# Reading a minibinder's interface with YpjF

The target is YpjF, a toxin from Escherichia coli.

Target sequence: MNTLPATISQAAKPCLSPVAVWQMLLTRLLEQHYGLTLNDTPFSDETVIKEHIDAGITLADAVNFLVEKYELVRIDHRGFSWQQQSPYISVVDILRARRSTGLLKTNVK

Starting binder, 67 residues: SAAAVEALRAKLERKFVAKFGKRGLEKGEAYEKTGKYDVPPEEAEEGLKAKLQFRQMNRLIERYAAQ

Modelled complex:
Amino acid sequence: MNTLPATISQAAKPCLSPVAVWQMLLTRLLEQHYGLTLNDTPFSDETVIKEHIDAGITLADAVNFLVEKYELVRIDHRGFSWQQQSPYISVVDILRARRSTGLLKTNVK
Amino acid sequence: SAAAVEALRAKLERKFVAKFGKRGLEKGEAYEKTGKYDVPPEEAEEGLKAKLQFRQMNRLIERYAAQ
Repeated sequence: MNTLPATISQAAKPCLSPVAVWQMLLTRLLEQHYGLTLNDTPFSDETVIKEHIDAGITLADAVNFLVEKYELVRIDHRGFSWQQQSPYISVVDILRARRSTGLLKTNVK
Repeated sequence: SAAAVEALRAKLERKFVAKFGKRGLEKGEAYEKTGKYDVPPEEAEEGLKAKLQFRQMNRLIERYAAQ
């Protein structure tokens, strides 16, 4: 009888380095919520990203550091920039970014 | 309506002017147009801030205009 036939049909999932994961997620978060490219920020430098990862800084903290330092605003709010929405990235924003980029597997709780 | 769209766009522009001032927006525009950020270190962060905020204003206007 045939056993384990489905194990070889699983599509290959590329193993992305932590730096590559950060590049993808930062790109998505910055463009969607702030209208900035990765190259507009210090995170264009992979060494900067690696330093943040090595320091245990979360993605949300890294983005919120930029938001605080440069007084960034959110540009993704529908028609009402005056609704006093927080300018910061939330856990929900992170989860949505992971979903949209296909990076749902994470050690981040 | 077109009038409502223009009123909302004007509100967004006023928010950015209130936050950065006219001189701040002019500085950000100049940096964006020239691509030049070769300034003394104590001014580099202000220049980057001005550029980023000017770019955010333009992106918001573009998204609004595209509706």

The site on YpjF combines hydrophobic side chains (Leu36, Tyr70, Leu72, Val73, Ile75) with acidic ones (Asp40, Glu71). Our minibinder meets it mainly through helix 3.

Nothing here is measured in a lab: every structure and outcome is a computed prediction. All swaps are in the binder, and each variant is compared with the baseline, the best design so far.

## Leucine 8 to phenylalanine, leucine 48 to glutamate

Q: Leu8, in helix 1, has no steady target contact; Leu48, in helix 3, rests on target Tyr70. Do these swaps improve predicted binding, or are they a liability?

A: They improve it greatly, and both enter the baseline. Phe8 makes no steady contact, Glu48 stays on Tyr70, and binder Tyr31 gains a hydrogen bond to target Asp40, while binder Glu45 loses one to Tyr70. We cannot credit either swap alone.

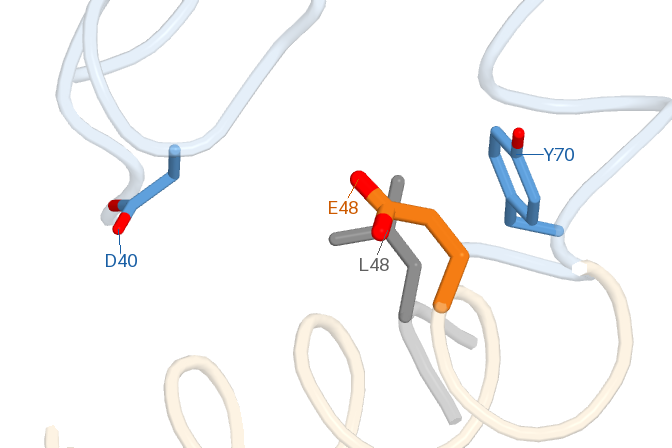
Leucine 48 to glutamate, with the old side chain gray, the new orange, and target Asp40 and Tyr70 blue. Throughout, dashed lines are the polar contacts of just the one model drawn; the description keeps to bonds found in a majority of the models.

## Tyrosine 31 to asparagine, leucine 52 to tyrosine, glutamine 56 to tyrosine, arginine 59 to threonine

Q: Tyr31, in helix 2, bonds to target Asp40. Along helix 3, Leu52 and Gln56 touch target Leu36 and Leu72, Gln56 also hydrogen-bonds to target backbone, and Arg59 meets target Gly35. What would you anticipate?

A: A steep decline in predicted binding, with no reliable placement. Bulky tyrosines may crowd the interface's center.

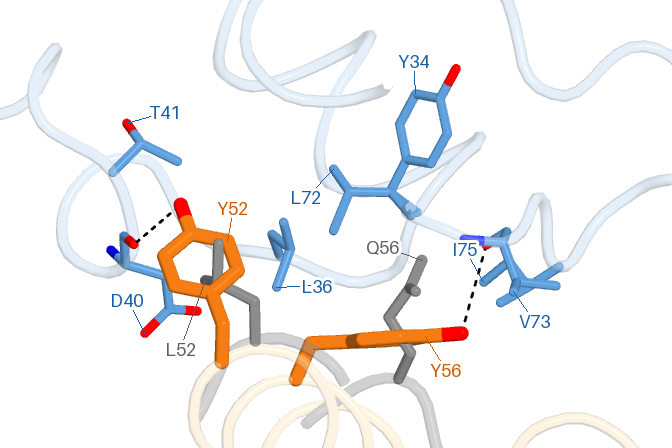
Leucine 52 and glutamine 56 to tyrosine, near target Leu36, Leu72 and Val73.

## Tyrosine 31 to arginine, glutamate 45 to valine, leucine 52 to tyrosine, arginine 59 to asparagine

Q: Tyr31, Leu52 and Arg59 start with those same contacts, and Glu45, in helix 3, touches target Lys69. Does this combination cost us anything?

A: Yes, much predicted binding is lost, and the pose is uncertain. Sparing Gln56 is not enough; Tyr52 is one shared suspect.

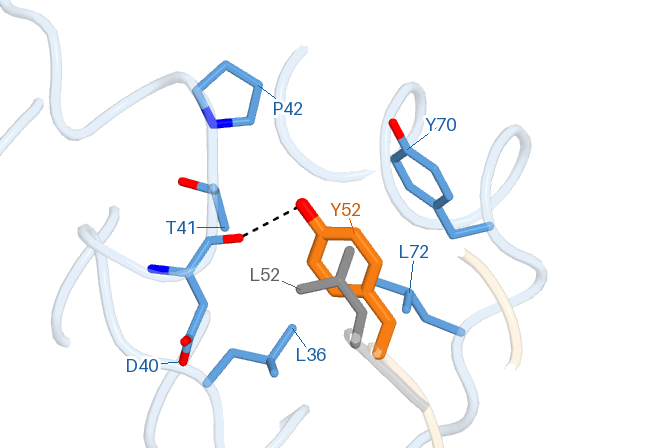
Leucine 52 to tyrosine, among target Leu36, Asp40, Tyr70 and Leu72.

## Alanine 30 to lysine, glutamine 53 to histidine

Q: Ala30, in helix 2, lacks steady contact; Gln53 hydrogen-bonds to the backbone of target Tyr70 and Glu71. Is this pair enhancing, neutral or detrimental?

A: Strongly detrimental to computed affinity. No dependable pose emerges, so contacts cannot tell us why.

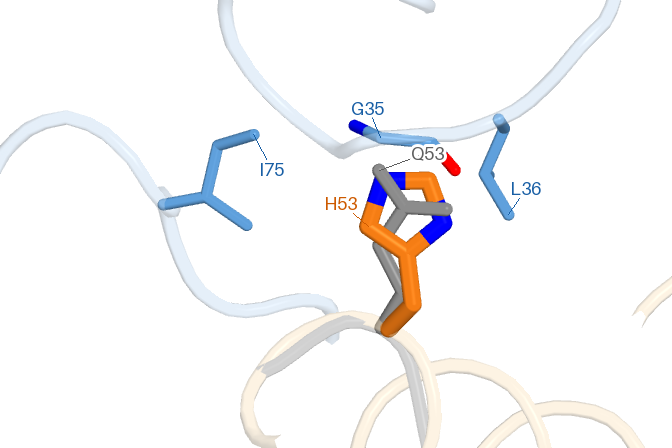
Glutamine 53 to histidine, overlaid near target Gly35, Leu36 and Ile75.

## Lysine 51 to glutamine, arginine 55 to isoleucine

Q: Lys51 bonds to the backbone of target Asp40; Arg55 forms a salt bridge with that residue and touches target Leu36. Could you say whether these swaps are favorable?

A: Unfavorable, by prediction. Ile55 still touches Leu36, but both links to Asp40 vanish, as does binder Tyr31's. That acid probably prefers a positive neighbor.

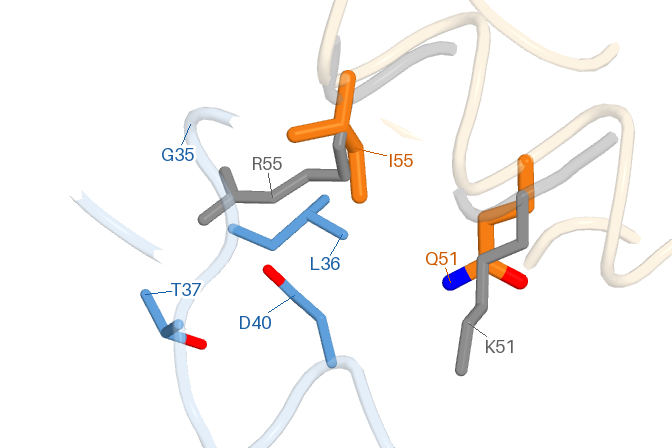
Arginine 55 to isoleucine and lysine 51 to glutamine, beside target Leu36 and Asp40.

## Glutamate 45 to tryptophan, lysine 49 to methionine, glutamine 53 to leucine, leucine 60 to tyrosine

Q: Glu45 touches target Lys69, Lys49 pairs with target Glu71, Gln53 bonds to target backbone, and Leu60 lies against target Ile75 and Phe80. Improvement or liability?

A: A large predicted liability. Despite new packing on target Trp82, Met49 loses the salt bridge and Leu53 the backbone bonds. Greasy contact seems a poor substitute for these polar links.

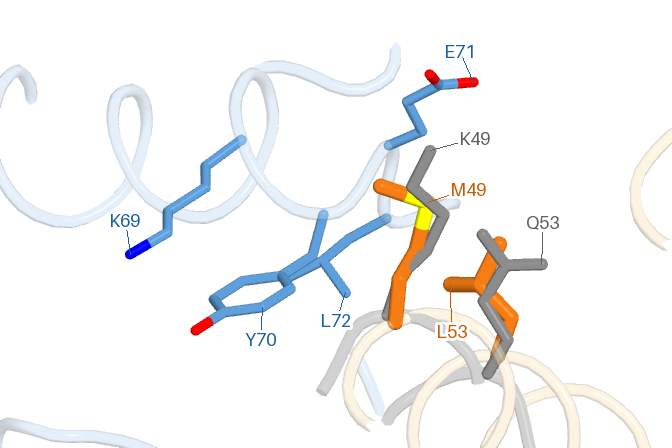
Lysine 49 to methionine and glutamine 53 to leucine, beside target Tyr70 and Glu71.

## Tyrosine 31 to alanine, glutamate 48 to leucine

Q: Tyr31 bonds to target Asp40, and Glu48 rests on target Tyr70. What outcome would you expect?

A: A decline in modelled binding. Leu48 touches target Pro42 and Tyr70, while Ala31 loses the hydrogen bond. Either that loss or removing the glutamate could be responsible.

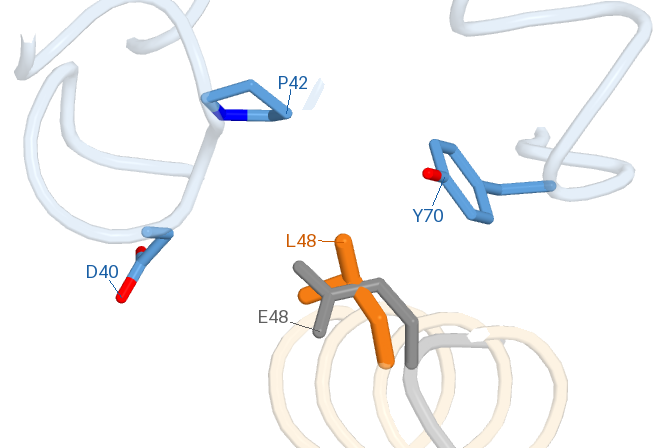
Glutamate 48 to leucine, near target Asp40, Pro42 and Tyr70.

## Lysine 27 to leucine

Q: Lys27, in helix 2, has no lasting target contact. Does replacing it cost anything?

A: Probably, though the predicted loss is uncertain. Leu27 makes no steady contact either, and binder Gln56 adds packing on target Val73; neither explains a decline.

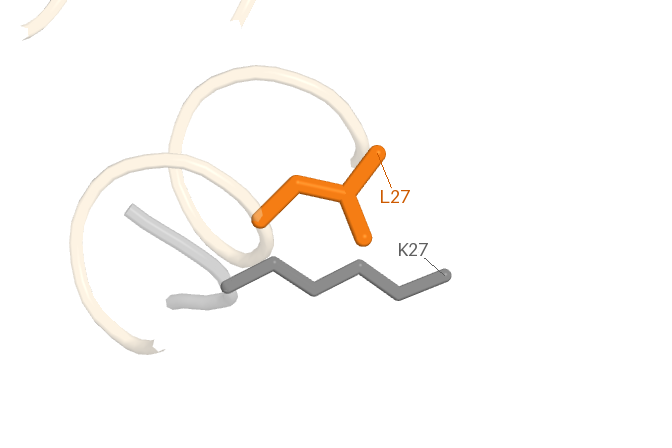
Lysine 27 to leucine, with no target residue near enough to draw.

## Arginine 55 to tyrosine

Q: Arg55 touches target Leu36 and pairs with target Asp40. How would you classify this swap?

A: Strongly detrimental to predicted affinity, leaving no trustworthy pose. This variant isolates position 55. Like isoleucine, tyrosine lacks the positive charge that Asp40 appears to want.

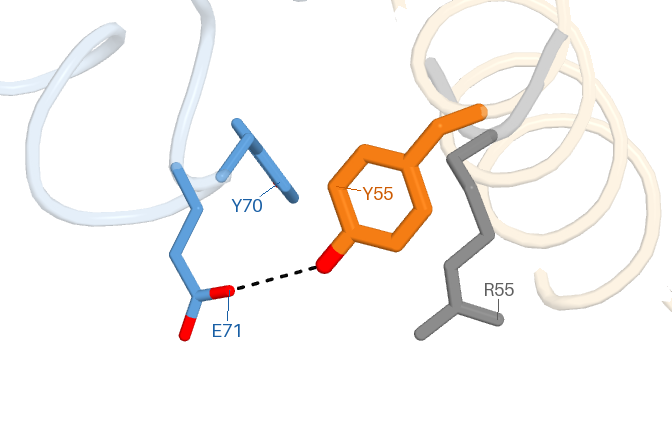
Arginine 55 to tyrosine, overlaid near target Tyr70 and Glu71.

## Leucine 60 to glutamine

Q: Leu60, late in helix 3, contacts target Ile75 and Phe80. Would you call this change favorable?

A: Yes, the prediction is favorable, and Gln60 joins the baseline. It touches only Ile75; binder Tyr31 also loses target Asp40, and binder Leu52 loses target Leu36. The contacts leave this gain unexplained.

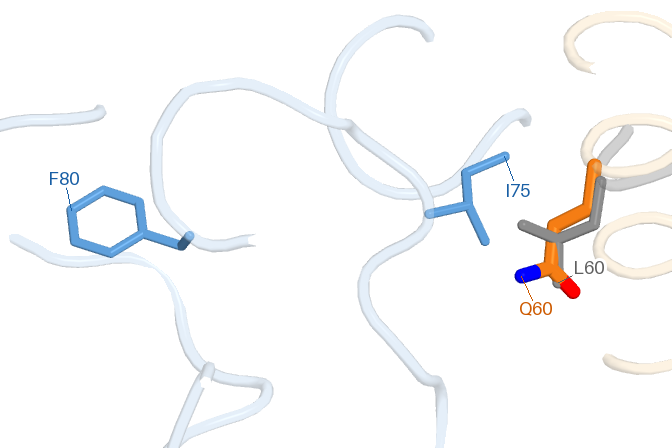
Leucine 60 to glutamine, beside target Ile75 and Phe80.

## Alanine 30 to lysine, proline 40 to alanine, glutamine 53 to histidine, isoleucine 61 to alanine

Q: Gln53 bonds to the backbone of target Tyr70 and Glu71; binder Ala30, Pro40 (in a loop) and Ile61 lack steady contacts. Do these swaps help or hurt?

A: They help predicted binding slightly, and all four are carried forward. His53 keeps the backbone bonds, and binder Leu52 regains target Leu36. Lys30 with His53 fared badly earlier, so their effect apparently depends on Ala40, Ala61 or Gln60.

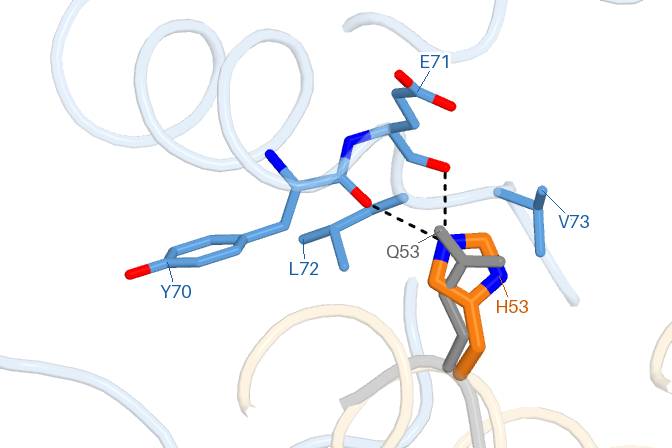
Glutamine 53 to histidine, beside target Tyr70 and Glu71.

## Lysine 49 to glutamate, histidine 53 to arginine, arginine 59 to serine, glutamine 67 to tryptophan

Q: Lys49 and His53 engage target Tyr70 and Glu71, Arg59 touches target Gly35 and Ile75, and terminal Gln67 has no steady partner. What do you anticipate?

A: A sharp predicted decline, in a different pose. Arg53 pairs with Glu71, Ser59 bonds to Gly35's backbone and Trp67 reaches Ile75, but Glu49 disengages, perhaps repelled by Glu71.

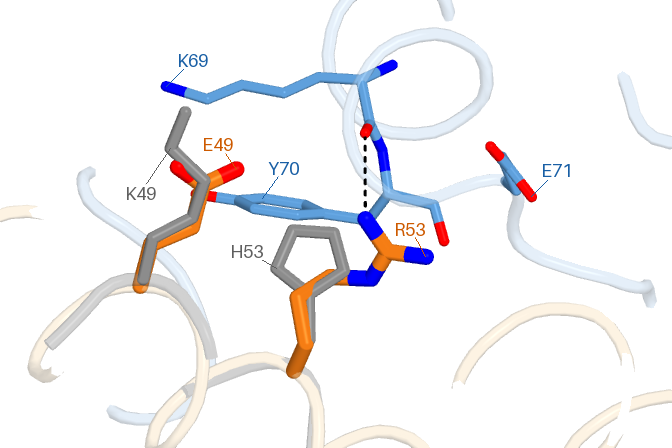
Histidine 53 to arginine and lysine 49 to glutamate, overlaid near target Lys69, Tyr70 and Glu71.

## Glutamate 13 to lysine, tyrosine 31 to lysine, histidine 53 to asparagine, glutamine 60 to leucine

Q: Glu13, in helix 1, and Tyr31 have no steady contacts here; His53 bonds to target backbone, and Gln60 touches target Ile75. Is there a cost?

A: Yes, a heavy one in computed binding, and placement becomes unreliable. Asparagine may fall short of the backbone, and Leu60 reverses a helpful swap.

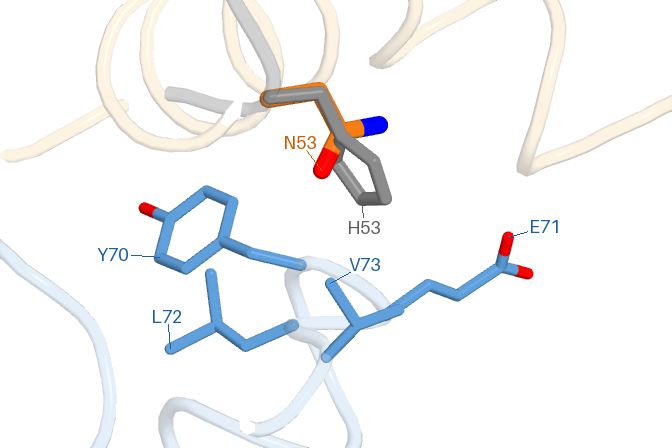
Histidine 53 to asparagine, near target Tyr70 and Glu71.

## Lysine 49 to leucine, histidine 53 to tyrosine

Q: Lys49 pairs with target Glu71, and His53 bonds to the backbone there. Enhancing, neutral or detrimental?

A: Very detrimental in the prediction, with no convincing pose. Leucine cannot form the salt bridge, and tyrosine may be too large to preserve the backbone bonds.

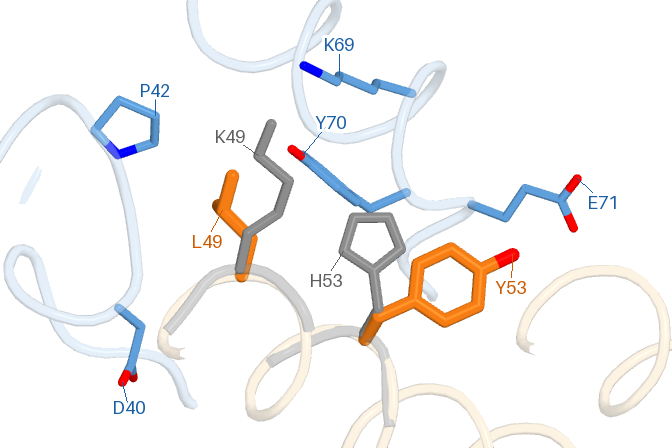
Lysine 49 to leucine and histidine 53 to tyrosine, overlaid near target Tyr70 and Glu71.

## Lysine 19 to histidine, lysine 49 to methionine, arginine 55 to tyrosine, glutamine 60 to isoleucine

Q: Lys19, in helix 1, and Lys49 pair with target Glu71, Arg55 pairs with target Asp40, and Gln60 meets target Ile75. Might this set be favorable?

A: No, it is predicted to be highly unfavorable, and the pose is unresolved. Stripping both acids of their positive partners is the likely cause.

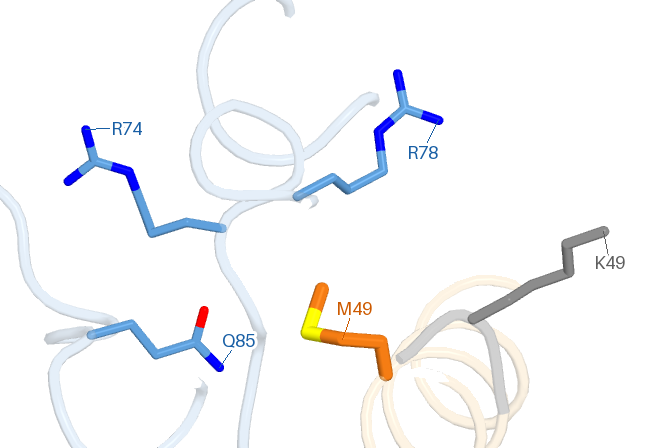
Lysine 49 to methionine, overlaid near target Arg74, Arg78 and Gln85.

## Leucine 52 to tyrosine, histidine 53 to phenylalanine

Q: Leu52 nestles among target Leu36, Asp40, Tyr70 and Leu72, while His53 bonds to target backbone. Is this an improvement or a liability?

A: A major liability for modelled binding. Tyr52 keeps those neighbors and bonds to Asp40's backbone, but Phe53 trades the hydrogen bonds for packing on target Val73 and Trp82. That trade may explain the drop, though neither swap is isolated.

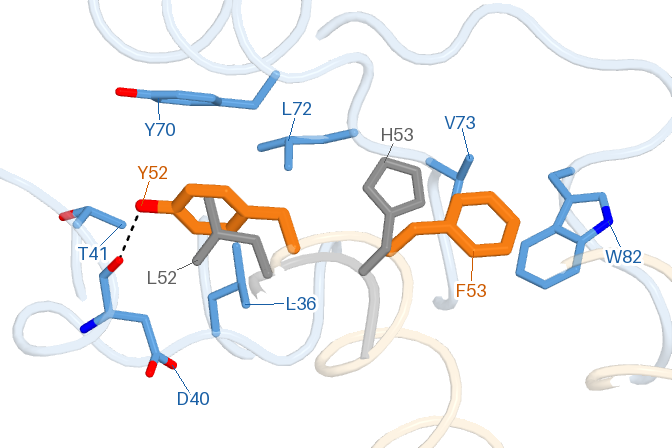
Leucine 52 to tyrosine and histidine 53 to phenylalanine, near target Asp40, Val73 and Trp82.

## What YpjF asks of a binder

The best design carries Phe8, Lys30, Ala40, Glu48, His53, Gln60 and Ala61. It is predicted to bind far better than the start, with a confidently modelled interface.

Final sequence: SAAAVEAFRAKLERKFVAKFGKRGLEKGEKYEKTGKYDVAPEEAEEGEKAKLHFRQMNRQAERYAAQ

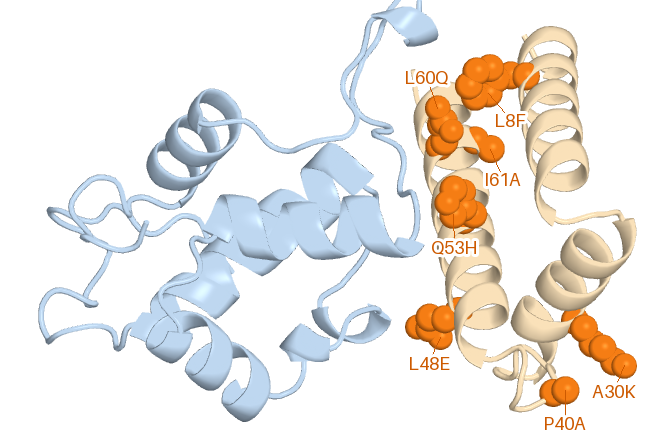
The final complex, with the target pale blue, the binder pale orange, and side chains that differ from the start as orange spheres.

The predictions favor an interface carried by helix 3, with positive charges facing the target's acids: binder Arg55 at Asp40, and binder Lys49, joined by Lys19 from helix 1, at Glu71. Of these, only Arg55 is tested alone.

Between the charges, they favor binder Leu52 in the hydrophobic patch, with His53 (or glutamine, depending on context) and Gln56 hydrogen-bonding to target backbone. Farther along, binder Arg59, Gln60 and Arg63 meet target Ile75, and glutamine is preferred to leucine at 60.

They disfavor removing those positive charges, and variants with tyrosine or phenylalanine at the central positions fare poorly. Avoid trading salt bridges or backbone hydrogen bonds for hydrophobic bulk.